# A nanobody against a plant syntaxin-domain protein

The target is a syntaxin 6/10/61 N-terminal domain-containing protein from Malpighiales.

Target sequence: MASSFHEWESDPLFSAAEVVQDSSDRMESLFRRVLHQQSLVQSEHPDPRFLSSIEYHKRDLATILGTAKWQLEDFERAANSSIIANKSQTREDVISRHRQFIMAIREHINEVEKGVKGPSMGDSMRNSE

Starting nanobody, numbered sequentially along the chain: QVQLVESVGGLVQPGDSLRLSCAASGPTDLISSMAWFRQVPGKEREFVSHINEEGSTDYADSVEGRFTISRDSAKRTVYLQMNTLAPEDTAAYYCAALLIITDPDGSVYLLESWGQGTLVTVSS

Structure prediction before any mutation:
Amino acid sequence: MASSFHEWESDPLFSAAEVVQDSSDRMESLFRRVLHQQSLVQSEHPDPRFLSSIEYHKRDLATILGTAKWQLEDFERAANSSIIANKSQTREDVISRHRQFIMAIREHINEVEKGVKGPSMGDSMRNSE
Amino acid sequence: QVQLVESVGGLVQPGDSLRLSCAASGPTDLISSMAWFRQVPGKEREFVSHINEEGSTDYADSVEGRFTISRDSAKRTVYLQMNTLAPEDTAAYYCAALLIITDPDGSVYLLESWGQGTLVTVSS
């Protein structure tokens, strides 16, 4: 969740945002693990079993990436429905909070997606995070 | 309440095609999007594909180009066309839906509904 927990606490989409955030956090954890393992492949003598382990974790990362994308799309629909459903009191700061949340999660998904697709095998030292 | 029922899967040979369907019943107006997942024994469920209400789709890399998700909005049915099947595609396939629920106090929830799964076996 963003740094302003008190504002989210009263937000009607708080529970939905927590679902998306949990998936994003799991995605980040797996992404960090993959990047770390890729940096170790640049040792003098990479173990073939280690290369297989990286591919296994990249598949798990692709799974959580797909889940996060799915949940974020539905969060966007929920936020849009809240505006369109003739809400007499949808405040501009609430709308802005939802858009900022969506944008932050989307940027994270895009970063991870590029990281999953970019490396062929045993990525080079030029890869950065 | 939303119930999801997958079609019968099957046993096929490598290179074959198979089409799965998933029919939703109950308060289907709550469904925001539908997806397919699969599970090989001993592993977590994997994402396969999803489709939203506007018809936009997304696929796992392992199936892109071979699998196609589509939907019949009139019947609240989603399909998974699986082409060029390989033994690695052997799994239990699950239909899923995300629902958007609004409580009377205005709180909004995302809920998941899951089918019972259907087995697809691609012989080696």

All structures and binding effects here are model predictions, with no laboratory measurement behind them.

## Charges in CDR2 and the reach of CDR3

Round 1 changes binder glutamate 53 to aspartate and aspartate 58 to glutamate, and predicted affinity is about the same. Both acids keep their salt bridges, to target Arg77 and Lys69 respectively, although binder Glu54 loses its own to Arg77. These long, flexible partners seem to accommodate either length of acid. The starting sequence remains the working design.

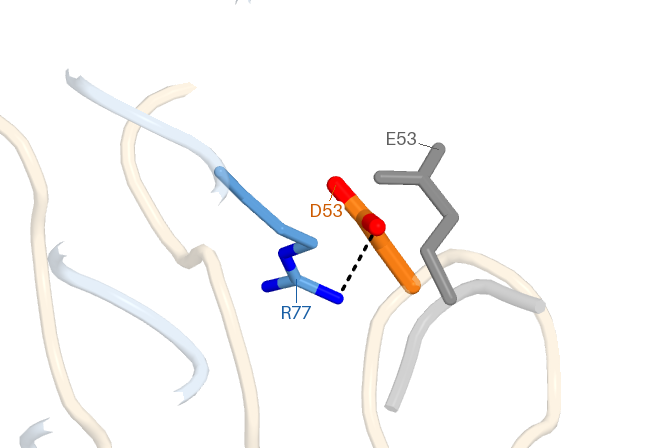
Glutamate 53 to aspartate beside target Arg77, with the old side chain gray, the new one orange and the target blue. Only one of the repeated predictions is pictured each time, with dashes for its possible hydrogen bonds; the text goes by what most predictions agree on, which may be fewer bonds.

Round 2, leucine 98 to arginine in CDR3, leaves the ranking essentially level. Leucine lies against target Trp70, Gln71 and Asp74; arginine gives up Gln71 but forms a salt bridge with Asp74. Binder Asp61 also pairs with target Lys117. The cost of stripping water from these charges may cancel their benefit, and Leu98 stays.

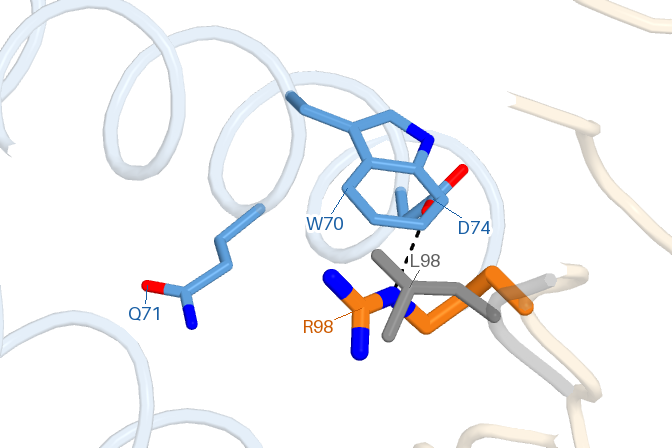
Leucine 98 to arginine, with target Trp70, Gln71 and Asp74.

In round 3, isoleucine 100 to threonine with threonine 102 to aspartate weakens the modelled interaction. Binder Ile100 had rested on target Ala78, while Thr102 had no stable partner. The variant cannot be placed reliably, so losing that hydrophobic contact is only a possible cause. Both changes are dropped.

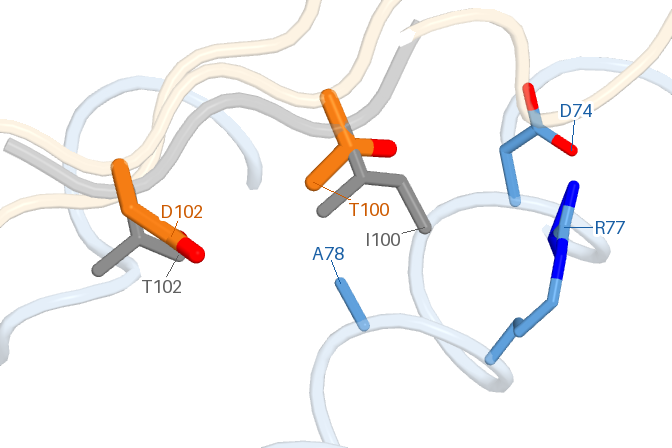
Isoleucine 100 to threonine and threonine 102 to aspartate, with target Asp74, Arg77 and Ala78.

Round 4 combines alanine 97 to leucine with glycine 106 to arginine and ranks far lower. The original residues only graze target Trp70 and Pro12 respectively, and the variant's binding position is uncertain. Added bulk or the loss of glycine's flexibility might distort CDR3, but neither change can be singled out, and neither is kept.

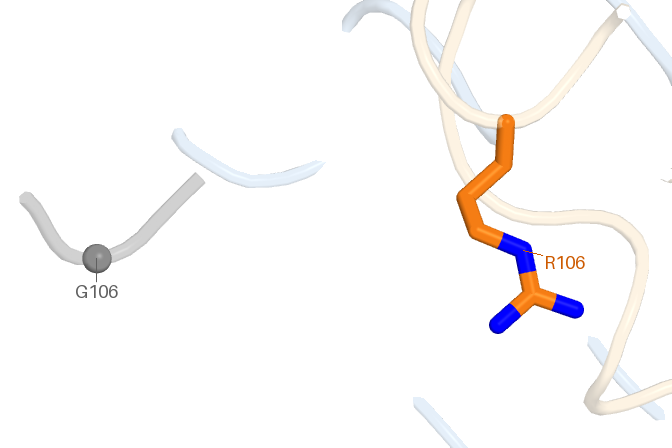
Glycine 106 to arginine, with the variant overlaid on the earlier design's pose and no target residue near enough to draw.

Round 5 tries leucine 98 to asparagine and serine 107 to isoleucine, with little effect on predicted affinity. Binder Asn98 stays against target Trp70 and Asp74, hydrogen-bonding to the latter, but loses Gln71. Ile107 settles against target Pro12, which serine only brushed. Gains and losses may balance, and the working design stands.

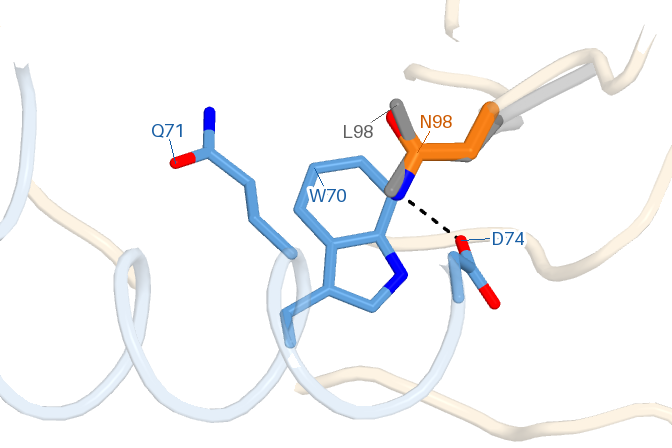
Leucine 98 to asparagine, with target Trp70, Gln71 and Asp74.

Glutamate 112 to aspartate, in round 6, ranks about the same. Binder Glu112 hardly reaches target Gln71, and the shorter acid has no lasting contact, so there seems little to lose. Glu112 is retained.

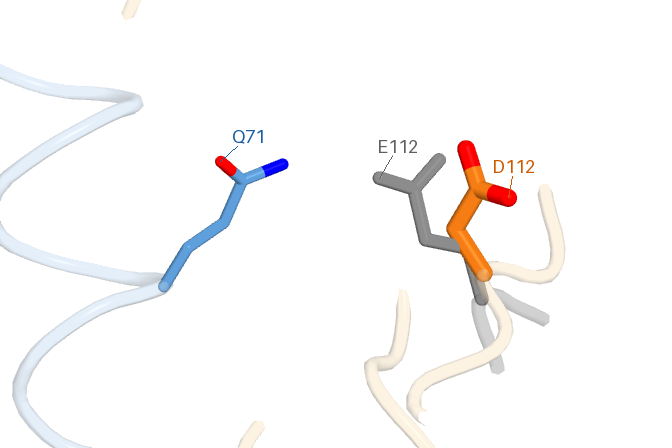
Glutamate 112 to aspartate, near target Gln71.

Round 7 changes serine 107 to glutamine, and the modelled interaction holds steady. The longer side chain leans on target Pro12, and binder Asp61 pairs with target Lys117. As in round 5, fuller contact with this loop proline brings no evident gain, so Ser107 stays.

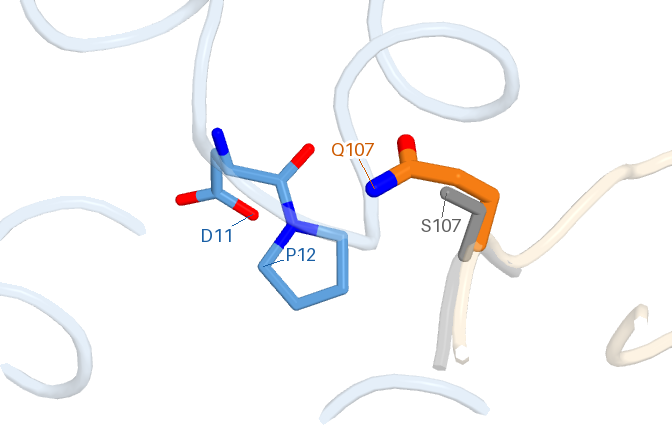
Serine 107 to glutamine, with target Asp11 and Pro12.

## Around target Trp70 and the neighbouring helix

Round 8 pairs histidine 50 to phenylalanine with leucine 110 to methionine, and predicted affinity is far higher. In CDR2, His50 touched target Trp70 and hydrogen-bonded to Glu73; phenylalanine forgoes that bond but lies across Lys69, Trp70 and Glu73. In CDR3, Leu110 met target Ala16, whereas flexible methionine also reaches Gln71, Asp74 and Phe75, spanning two helices.

Elsewhere, binder Phe47 gains a backbone hydrogen bond to target Thr63, binder Ala96 meets target Trp70, and the Asp61 bridge to target Lys117 forms. Broader nonpolar burial is a plausible explanation, though this round cannot divide the credit. Both changes enter the working design.

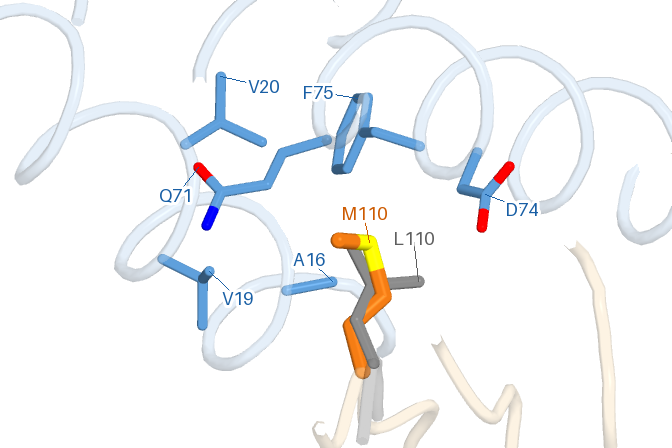
Leucine 110 to methionine, with target Ala16, Val19, Val20, Gln71, Asp74 and Phe75.

With methionine 34 to phenylalanine in round 9, the design ranks higher. Either CDR1 residue only skims target Trp70, so the contacts do not explain the gain. This position usually points into a nanobody's core, where a ring might steady the loop. Phe34 is carried forward.

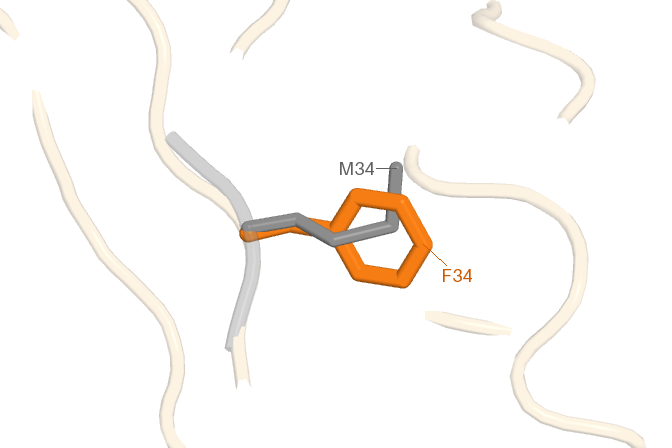
Methionine 34 to phenylalanine, with no target residue near enough to draw.

Round 10 changes phenylalanine 50 to histidine, and the modelled interaction gets much weaker. Histidine keeps target Trp70 but loses Lys69 and Glu73, without recovering its earlier hydrogen bond. Binder Phe47 also loses its backbone bond to target Thr63. This isolates the value of Phe50, whose larger, less polar ring probably covers the patch better, and it stays.

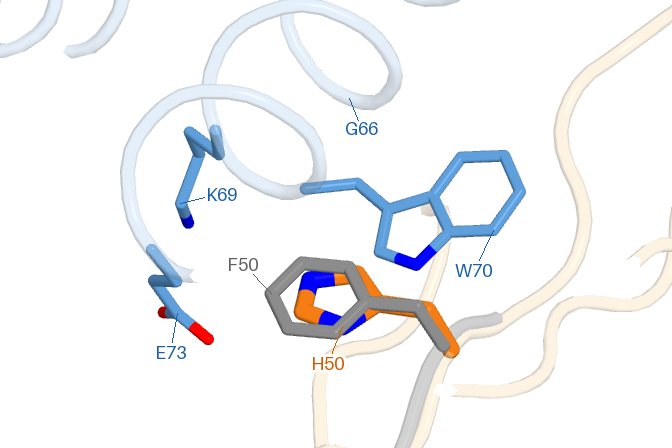
Phenylalanine 50 to histidine, with target Gly66, Lys69, Trp70 and Glu73.

Round 11 brings phenylalanine 34 to tryptophan and alanine 97 to valine, for no real shift in ranking. Both positions remain marginal to target Trp70. Binder Ser32 gains hydrogen bonding to target Arg77, while binder Ala96 slips off Trp70. The extra bulk appears tolerated but is not adopted.

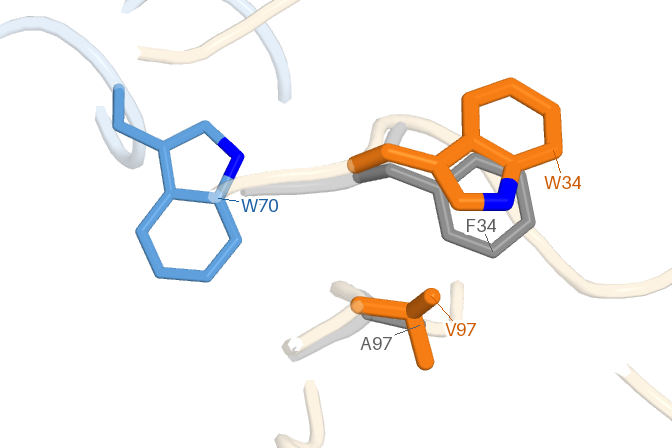
Phenylalanine 34 to tryptophan and alanine 97 to valine, near target Trp70.

## Target Arg77, Asp74 and the Trp70 pocket

In round 12, glutamate 53 to tryptophan raises predicted affinity. The salt bridge to target Arg77 disappears, and the indole rests against the arginine instead. An aromatic face can engage a guanidinium group through cation–π attraction, which may be worth more than an exposed ion pair. Binder Ser32 gains a hydrogen bond to Arg77, and binder Glu46 meets target Arg59. Trp53 joins the working design.

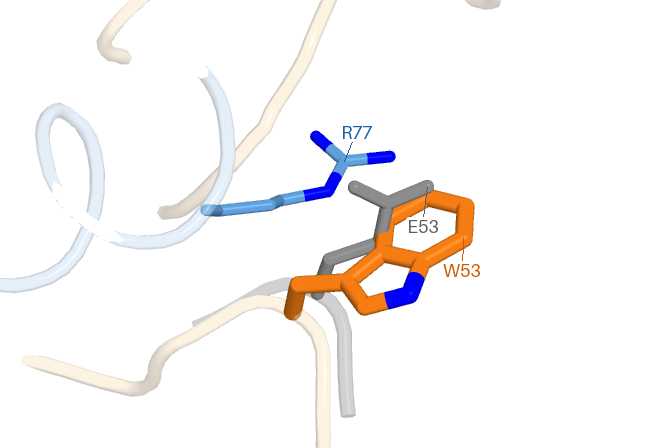
Glutamate 53 to tryptophan, beside target Arg77.

Round 13, serine 33 to methionine, ranks far lower. This CDR1 serine hydrogen-bonds to target Trp70 and Asp74; methionine presses against them and Glu73 without those bonds. Binder Ile100 gains contact with target Asp74, but binder Ser32 loses its bond to target Arg77. The site seems to need a small polar group, and Ser33 stays.

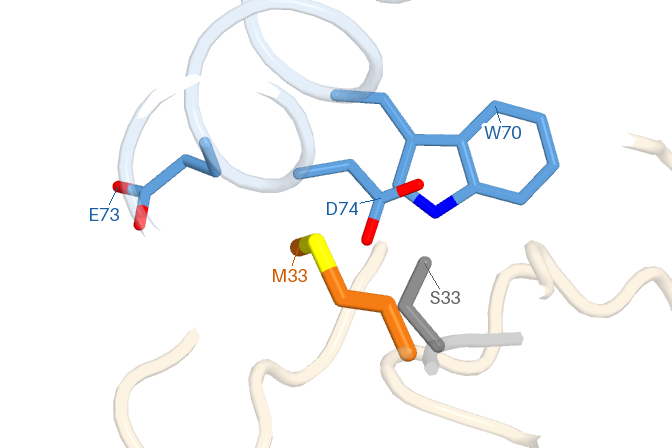
Serine 33 to methionine, with target Trp70, Glu73 and Asp74.

Round 14 changes alanine 96 to phenylalanine, and predicted affinity falls sharply. Both CDR3 residues touch target Trp70, but the ring probably crowds it and shifts the binder. Binder Glu112 loses a hydrogen bond to target Gln71, and although binder Lys43 moves away from the like-charged target Arg59, binder Asp58 approaches target Glu113. Ala96 is kept.

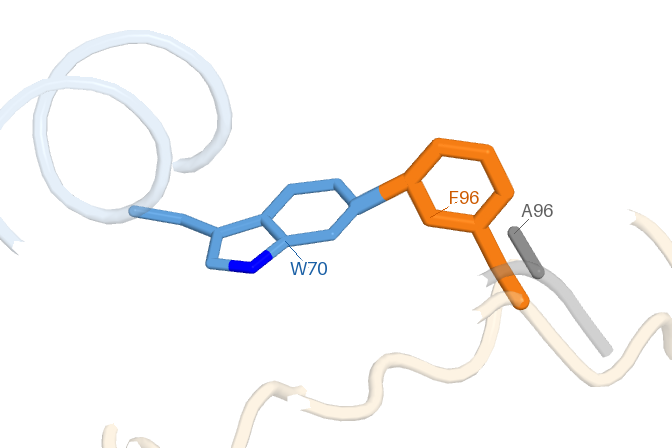
Alanine 96 to phenylalanine, against target Trp70.

Leucine 98 to glycine, in round 15, makes the modelled interaction far weaker. Leucine's packing with target Trp70, Gln71 and Asp74 dwindles to faint contact with Trp70 and Asp74, and binder Ser32 loses its bond to target Arg77. New contacts from binder Arg45, Val108 and Glu112 do not compensate. Since arginine and asparagine were tolerated earlier, filling this space seems to matter more than exact chemistry, though glycine may also loosen the loop. Leu98 remains.

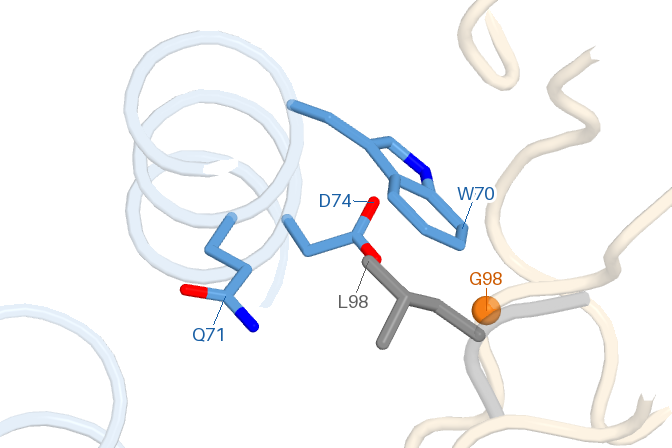
Leucine 98 to glycine, with target Trp70, Gln71 and Asp74.

Round 16 combines alanine 35 to isoleucine with asparagine 52 to glutamine and ranks much lower. Binder Gln52 preserves asparagine's hydrogen bond to target Glu73 and adds packing there. Ile35 touches target Trp70 as alanine did, but binder Phe37 and Ala96 lose that ring while Glu112 gains it. This suggests a crowded pocket, although the changes are not tested separately. Both are discarded.

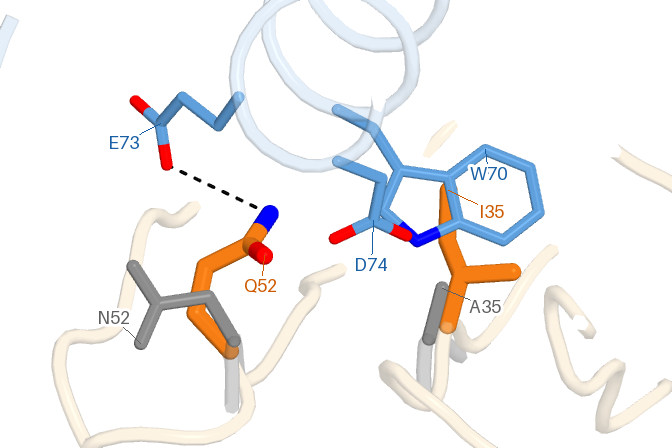
Asparagine 52 to glutamine and alanine 35 to isoleucine, with target Trp70, Glu73 and Asp74.

Round 17 tries serine 33 to tyrosine, and predicted affinity is far lower. Tyrosine lies against target Trp70, Glu73 and Asp74 and hydrogen-bonds to Glu73, including its backbone, yet serine's bonds to Trp70 and Asp74 are gone. So are the links from binder Ser32 and Asp61 to target Arg77 and Lys117. As with methionine, a wider footprint apparently cannot replace a small, well-placed hydroxyl, so Ser33 is retained.

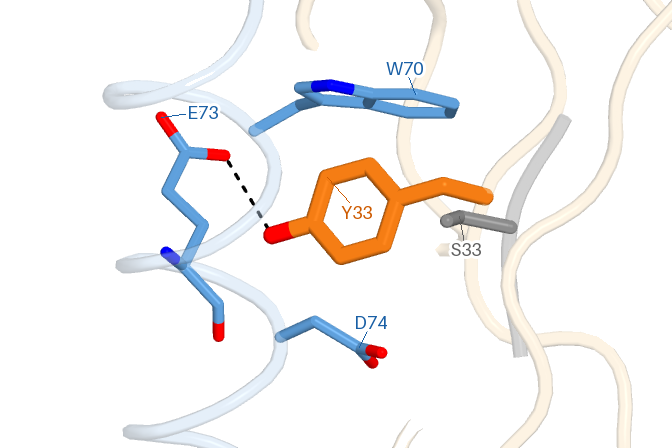
Serine 33 to tyrosine, with target Trp70, Glu73 and Asp74.

## The groove between target Ala16 and Phe75

Round 18 changes methionine 110 to phenylalanine, leaving the ranking about even. The ring keeps target Ala16, Asp74 and Phe75 and trades Gln71 for Val19. Binder Ala96, Leu98 and Tyr109 lose contact with target Trp70, Gln71 and Ser15 respectively. The groove seems to accept either large hydrophobic residue, and Met110 stays.

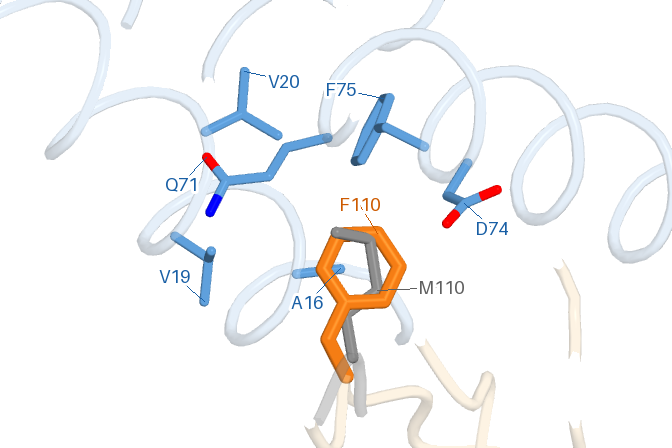
Methionine 110 to phenylalanine, with target Ala16, Val19, Val20, Gln71, Asp74 and Phe75.

## What the target asks of a binder

The best design is the one from round 12, carrying Phe34, Phe50, Trp53 and Met110. It ranks far higher than the start, and its interface is predicted with confidence.

Final sequence: QVQLVESVGGLVQPGDSLRLSCAASGPTDLISSFAWFRQVPGKEREFVSFINWEGSTDYADSVEGRFTISRDSAKRTVYLQMNTLAPEDTAAYYCAALLIITDPDGSVYMLESWGQGTLVTVSS

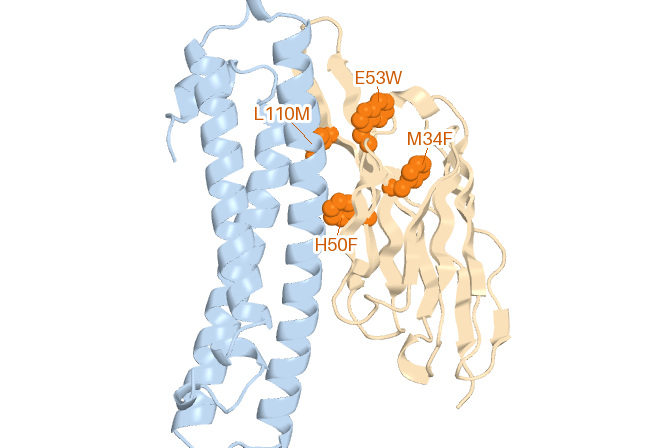
The final complex, with the target pale blue, the binder pale orange and side chains that differ from the start as orange spheres.

The predictions favor a close fit around target Trp70, made by binder Ala35, Phe37, Phe50, Ala96 and Leu98. Position 50 does much better with phenylalanine than histidine, and position 98 needs a side chain, though polar ones are tolerated. Binder Ser33 is best left small, hydrogen-bonding to target Trp70 and Asp74.

Beyond this centre, the models favor tryptophan at binder position 53 against target Arg77, methionine or phenylalanine at 110 between the helices, and an aromatic at 34, whose benefit is probably indirect. Binder Asp58 and Asp61 pair with target Lys69 and Lys117, but swapping acid lengths or adding a salt bridge at 98 brings no predicted gain.

The changes to avoid are bulk at binder positions 33 and 96 and glycine at 98. The paired changes at 35 and 52, 97 and 106, and 100 and 102 are also disfavored, with the responsible member unresolved. Extra contacts appear worthwhile only when they preserve the fit around target Trp70.